Side chains at the interface of a minibinder and the acetolactate synthase small subunit

The surface covered by this 79-residue minibinder consists of an exposed strand edge, a neighboring helix and the loops around them. It belongs to the small subunit of acetolactate synthase from Actinomycetes. All structures and binding effects described here are computed, and none is measured.

Target sequence: MGEGHLSMTTNQQQAPTGTPDYVMSPNSQTLSVLVENKPGALTRVTALFSRRGYNISSLAVGPTEHPEISRITVVVDVEQHRLEQITKQLNKLVNVLKIVQLDPRQTVQRELILIKVTADSSTRTPVLEIVQMFRAKVVDAASDSVTIEATGTQDKLTALLGMLEEFGIREIVKSGEVAIGRGGRAITDRALLS

Starting binder: MTPEERRRFREALEQGFVAVVDRSTSPEVIERLRRAGFPVFVIDRDDPEMLQAMIEVSHEVGRPFFMLVDPDAFLATLS

Folding the sequences together gives this model.
């Protein structure tokens, strides 16, 4: 009952804290902030968010499709009026190009995970069937293990891990989470960059 | 950031979750983050060159890192 669960607790007690899917407060809102990759830009943004009134623990800082622009994703637990105040303050910063409030119902969020699973000649086929079921991908195979790459929502990845537990999960590596708004509009469109 | 620090940051970022904290963060909090499974890198908030280097590595690897503005609150969300 618990052997697979125990191995997950040694490496996998890292909950994604920068993802809106994990913060279920009624006032939880996700901001996507585009900044220029200039010295001091991230420092100024983080200094603004470190003030006590905003209830922010972390910022996910990552790349965009434009090498000179980074995306800062933050989940804030504040009412809409306070969110507007944060946005106004962020807009005053020189290197902040755009700020978008993402509606959770109109946001796609994904994480990438690498899973090393015990698989010998008798168990490999059931493991591979689970990989196919979740549209995951084998990225390494050895005589006694298989390494699986999967992307998805937390619910999908949790279900995948649950199905693999009986075989023995040896190692899990997770990326950070990414989020983007649904639909055809891009926050990095030409008007922002022109 | 020294070439060795840059290599360690890149390797950690390629593995997954990386936490970046300010040097004012207590050693006890840093240890709790490490026991929770996060590689932890310490910055001086007054040294923008280190953060800039981390951003450059993030672009090269294609993965985000987590800048912790309140590490205690962050740890509370893990339990």
């Amino acid at each position: 009952m618990g052997e697979g669960h125990l191995s997950m607790t040694t490496n996998q007690q890292q909950a994604p804290t920068g993802t809106p899917d994990y913060v279920m407060s009624p006032n939880s809102q996700t901001l996507s902030v585009l900044v220029e990759n200039k010295p001091g830009a991230l420092t100024r943004v983080t200094a603004l968010f470190s003030r006590r009134g905003y209830n922010i623990s972390s910022l996910a800082v990552g790349p965009t499709e434009h090498p000179e622009i980074s995306r800062i994703t933050v989940v804030v637990d504040v009412e809409q009026h306070r969110l507007e105040q944060i946005t106004k303050q962020l807009n005053k910063l020189v290197n902040v190009l755009k700020i978008v409030q993402l509606d959770p119902r109109q946001t796609v969020q994904r994480e990438l995970i690498l899973i090393k699973v015990t698989a010998d000649s008798s168990t490999r086929t059931p493991v591979l069937e689970i990989v196919q079921m979740f549209r995951a991908k084998v990225v390494d195979a050895a005589s006694d293990s298989v390494t699986i790459e999967a992307t998805g929502t937390q619910d999908k990845l949790t279900a995948l891990l649950g199905m693999l537990e009986e075989f023995g999960i040896r190692e899990i590596v997770k990326s950070g989470e990414v989020a983007i708004g649904r639909g055809g509009r891009a926050i990095t469109d030409r008007a922002l960059l022109s | 950031m020294t070439p060795e620090e840059r290599r360690r940051f890149r390797e950690a970022l390629e593995q997954g979750f990386v936490a970046v904290v300010d040097r004012s963060t207590s050693p006890e909090v840093i240890e709790r983050l490490r026991r929770a499974g996060f590689p932890v890198f310490v910055i001086d908030r007054d040294d923008p060159e280190m953060l800039q280097a981390m951003i450059e590595v993030s672009h090269e690897v294609g993965r985000p890192f987590f800048m912790l503005v309140d590490p205690d609150a962050f740890l509370a969300t893990l339990s």

The binder's third strand and the following loop pair with the backbone of target S57, L59 and V61, while its third helix lies against target N37, K38, P39 and L42. Each mutant is made from the baseline, the best design so far, and compared with it. Substitutions always refer to the binder.

Problem: Binder R45, in a loop, grazes target T43 and S50. What does reversing its charge with R45E do?

Solution: Predicted binding is about the same, and the baseline stays. E45 still brushes target T43, probably too lightly for its charge to matter.

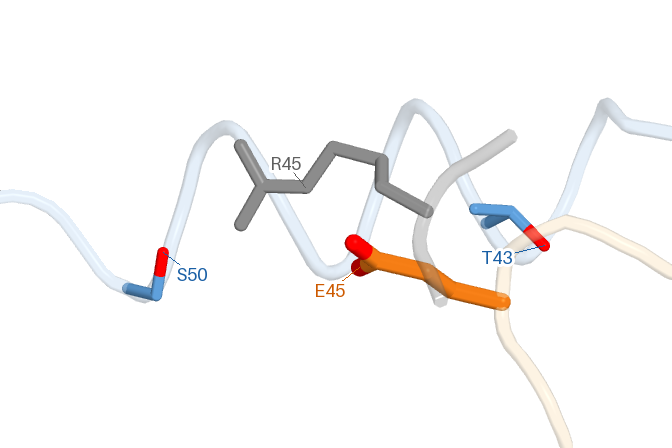
R45E beside target T43 and S50, with the old side chain gray, the new one orange and target residues blue. In every panel, a dashed line is a polar contact in that particular model; the text counts only contacts that most of the models share.

Problem: Binder V69, just past the third strand, rests against target S50, S58 and L59 and shares a backbone hydrogen bond with S57. How does V69L fare?

Solution: This mutant is predicted to bind better and becomes the baseline. The pose shifts, and L69 keeps the backbone bond while contacting target T46, F49, S57 and L59. Binder L51 and D70 gain packing against target T43 and S57, respectively. Leucine's extra length likely fills the space between the target's helix and strand more fully.

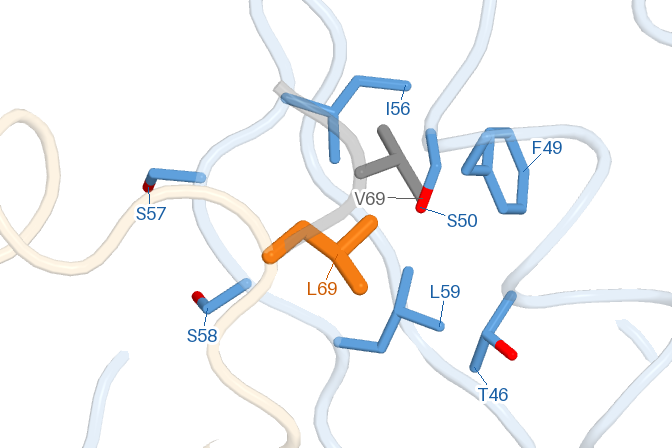
V69L among target T46, F49, S50, S57 and L59.

Problem: Binder F65, in the third strand, lies against target L42 and V61 and pairs with the V61 backbone. What follows from F65D?

Solution: The mutant is predicted to bind far worse and is dropped. No reliable pose emerges, plausibly because aspartate brings a charge onto a hydrophobic patch.

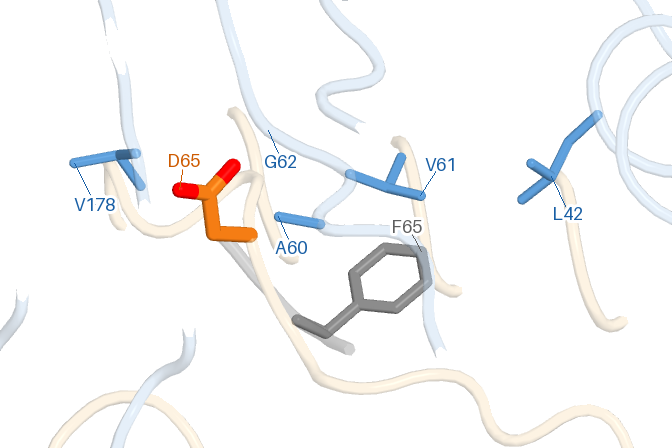
F65D, overlaid on the baseline pose, near target L42 and V61.

Problem: Binder R35, in the second helix, has only glancing contact with target E171. Does R35H matter?

Solution: Modelled binding hardly changes, so arginine stays. H35 also just skims target E171, suggesting that the possible charge pairing contributes little.

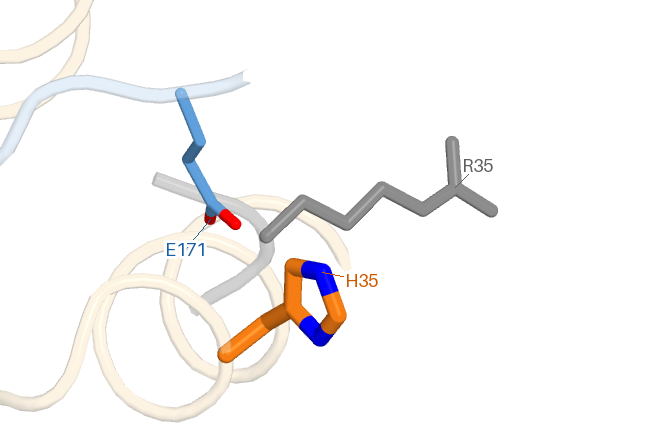
R35H beside target E171.

Problem: Binder L78, in the fourth helix, leans on target K174. What is the effect of L78E?

Solution: It is predicted to bind worse and is not kept. E78 finds no lasting partner, and binder L69 loses target F49, although binder F38, H59 and F66 gain packing on target L114, N37 and V178, respectively. The lost nonpolar contacts may be the cost, and a nearby lysine does not guarantee a salt bridge.

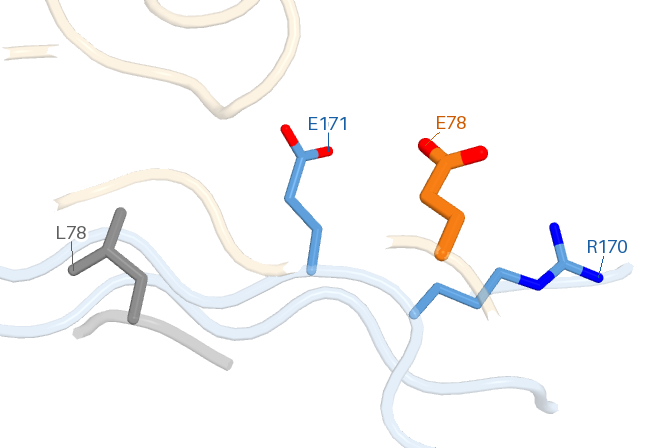
L78E with target R170 and E171.

Problem: Binder loop residue D70 touches target S57 and bonds to its backbone, while the binder's terminal S79 grazes target P20. How does D70Q/S79M compare?

Solution: Worse binding is predicted, and neither substitution is retained. Q70 keeps the same contacts, M79 brushes target M1, and binder F38, H59 and F66 make the same gains as in the previous mutant. These contacts do not explain the decline, and neither substitution can be singled out.

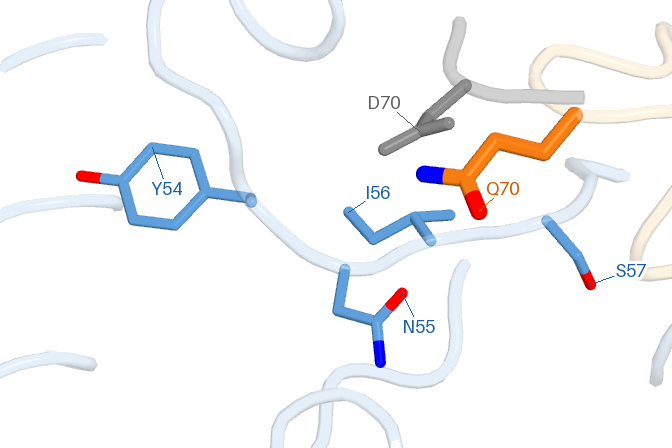
D70Q near target Y54, N55, I56 and S57.

Problem: F65I puts a branched hydrophobic side chain where the ring covers target L42 and V61. What happens?

Solution: This mutant is predicted to bind far worse, so F65 remains. The complex has no dependable pose. Hydrophobicity alone seems insufficient, and the ring's size or shape probably matters.

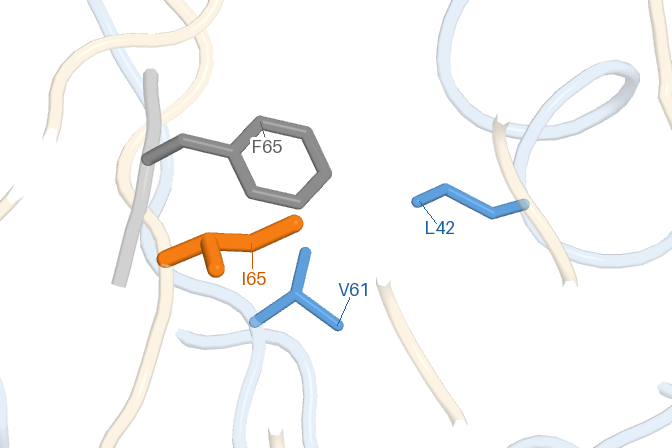
F65I beside target L42 and V61.

Problem: Binder loop residue F17 contacts target L112 and S175, and binder strand residue F66 contacts target A60, S175 and G176. What comes of F17I/F66L?

Solution: The pair is predicted to bind better, and both substitutions enter the baseline. I17 has no persistent contact, L66 retains only target A60, and binder M67 gains target T46. Smaller side chains may let the strand settle more comfortably, but their separate contributions are unknown.

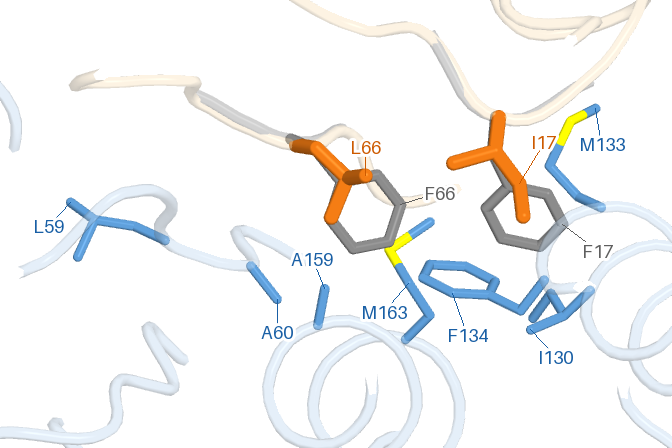
F17I/F66L with target L59, A60, I130, M133 and M163.

Problem: Binder H59, in the third helix, hydrogen-bonds to target N37 and the backbone of target I69, and touches target P63 and P67. Binder L78 now has no stable contact. What does H59D/L78F do?

Solution: Predicted binding is far worse, and the baseline stands. No trustworthy pose is available. Aspartate may be unable to reproduce histidine's hydrogen bonds and ring packing, though L78F could also contribute.

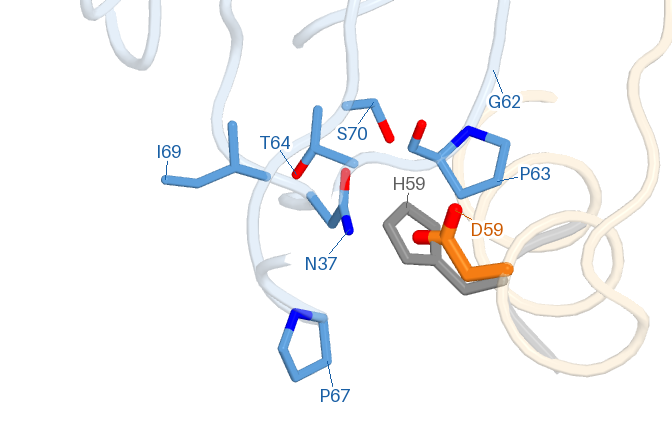
H59D, overlaid on the baseline pose, among target N37, P63, P67, I69 and S70.

Problem: Binder P64, in the loop before the third strand, lightly touches target V61, G62 and P63. How does P64T fare?

Solution: The mutant is predicted to bind worse, so proline stays. T64 sits against target A60, V61 and G62 in a shifted pose. Proline's rigidity may position the strand, a benefit that closer contact would not replace.

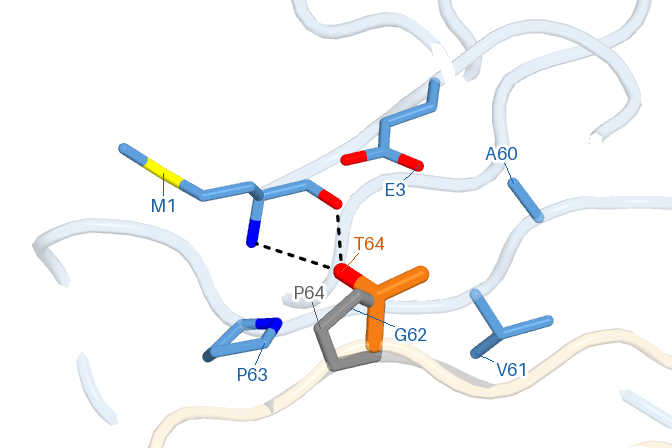
P64T near target A60, V61, G62 and P63.

Problem: Binder M67, in the third strand, meets target T46 and pairs with the backbone of target L59. What changes with M67V?

Solution: It is predicted to bind about equally well and is not adopted. The pose shifts, and V67 keeps only the backbone bond. That pairing may matter more than the side chain, or valine's preference for strands may offset the lost packing.

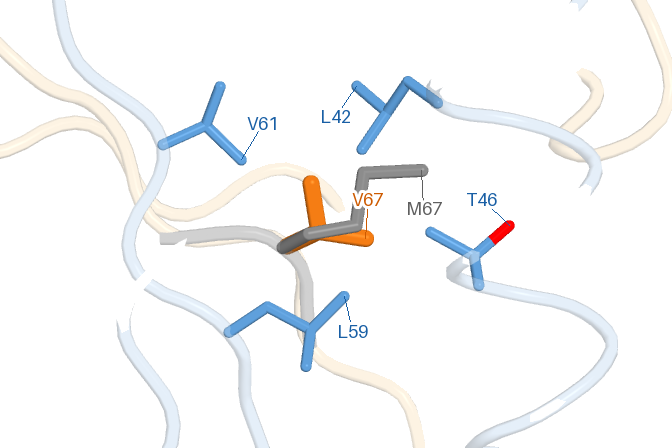
M67V among target L42, T46, L59 and V61.

Problem: Binder P48, in the third helix, scarcely reaches target G40 and T43. What is the result of P48D?

Solution: Better binding is predicted, and this mutant becomes the baseline. D48 nestles against target G40 and hydrogen-bonds to target T43. A short carboxylate likely suits this spot because it can accept a hydrogen bond near the start of the target helix.

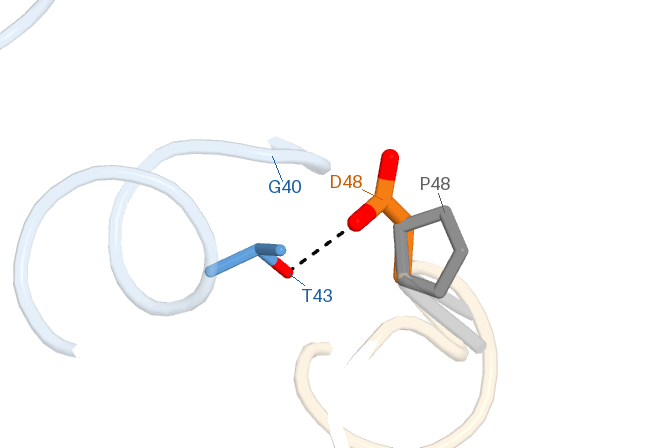
P48D beside target G40 and T43.

Problem: Binder D48 now engages target G40 and T43, while binder F65 covers target L42 and V61. How does D48L/F65V compare?

Solution: The double mutant is predicted to bind far worse and is set aside. Its pose is uncertain. Leucine's side chain cannot hydrogen-bond and valine has less reach than phenylalanine, but this mutant alone cannot separate those possible costs.

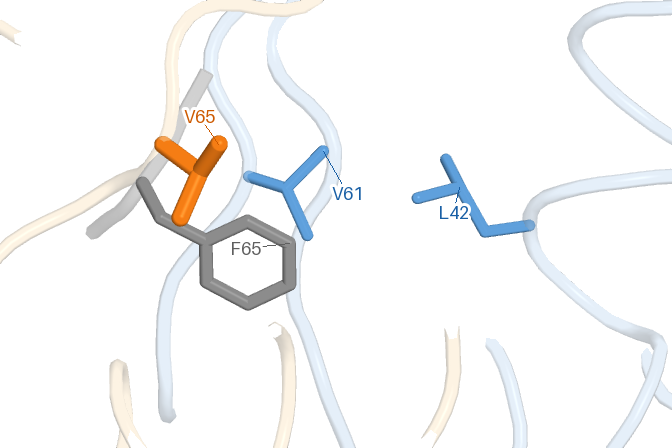
The F65V substitution of D48L/F65V, beside target L42 and V61.

Problem: What does F65V do alone, replacing the ring over target L42 and V61 while binder D48 stays?

Solution: It is predicted to bind worse, leaving the baseline unchanged. V65 keeps the backbone bond to target V61 but loses both side-chain contacts. Binder L66 loses target A60, while binder M67 gains packing on target L59. Valine appears too small for the patch, and the double mutant's steeper fall suggests that D48L adds its own penalty. The contacts do not explain why isoleucine costs more than valine.

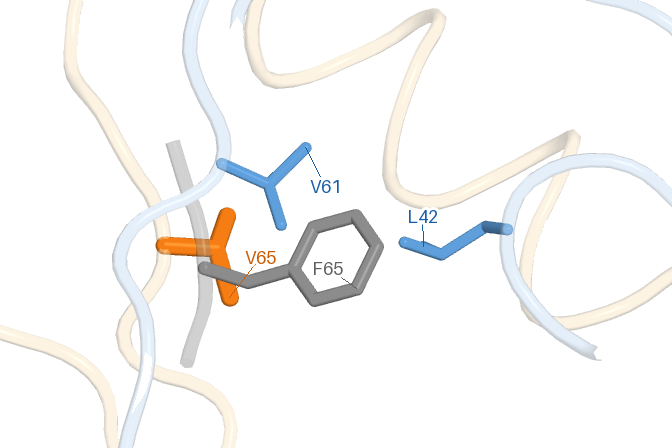
F65V beside target L42 and V61.

Problem: F65S places a small polar side chain at the same site against target L42 and V61. What follows?

Solution: Far worse binding is predicted, and phenylalanine is retained. S65 makes only the backbone bond. Binder F74 loses target S58, while binder I17 picks up target I130, M133 and M163. Strand pairing apparently cannot make up for leaving the hydrophobic patch uncovered.

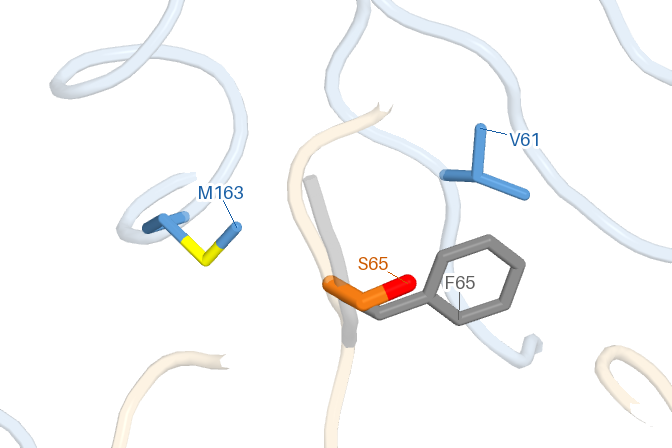
F65S with target V61 and M163.

Problem: In the current baseline, binder helix residue R35 makes no sustained target contact. What does R35F do?

Solution: Predicted binding is essentially unchanged, and the substitution is not carried forward. F35 also lacks a steady partner, which suggests, as with histidine, that this position lies outside the working interface.

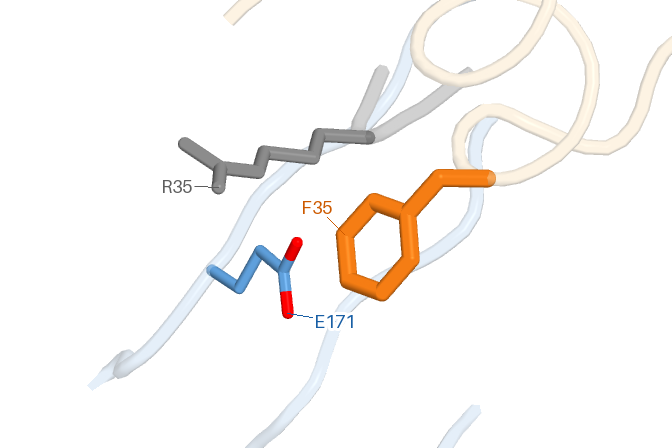
R35F near target E171.

The best design overall carries F17I/P48D/F66L/V69L and is predicted to bind far better than the starting binder, with a confidently modelled interface.

Final binder: MTPEERRRFREALEQGIVAVVDRSTSPEVIERLRRAGFPVFVIDRDDDEMLQAMIEVSHEVGRPFLMLLDPDAFLATLS

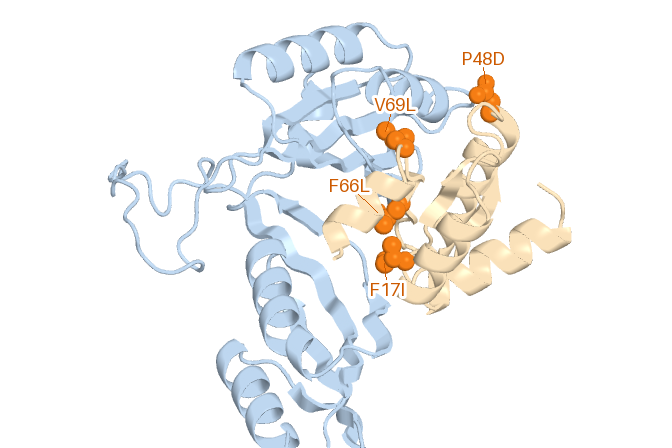
The whole final complex, with the target pale blue, the binder pale orange and the side chains of F17I/P48D/F66L/V69L as orange spheres.

Against this target, the predictions favor a binder that pairs its backbone with target S57, L59 and V61 and covers the adjoining hydrophobic surface. That means phenylalanine at binder position 65 over target L42 and V61, leucine at binder 69 reaching target T46 and F49, and binder L51 and I55 against target L42. Polar contacts border this core: binder D48 bonds to target T43, binder Q52 to the target N37 backbone, and binder H59 to target N37, I69 and S70.

Elsewhere on the binder, the predictions favor proline at 64 and the combination of I17 and L66, and are indifferent to the substitutions tried at 35, 45 and 67. They argue against aspartate, serine, isoleucine or valine at 65, threonine at 64, glutamate at 78, and the pairs H59D/L78F, D48L/F65V and D70Q/S79M.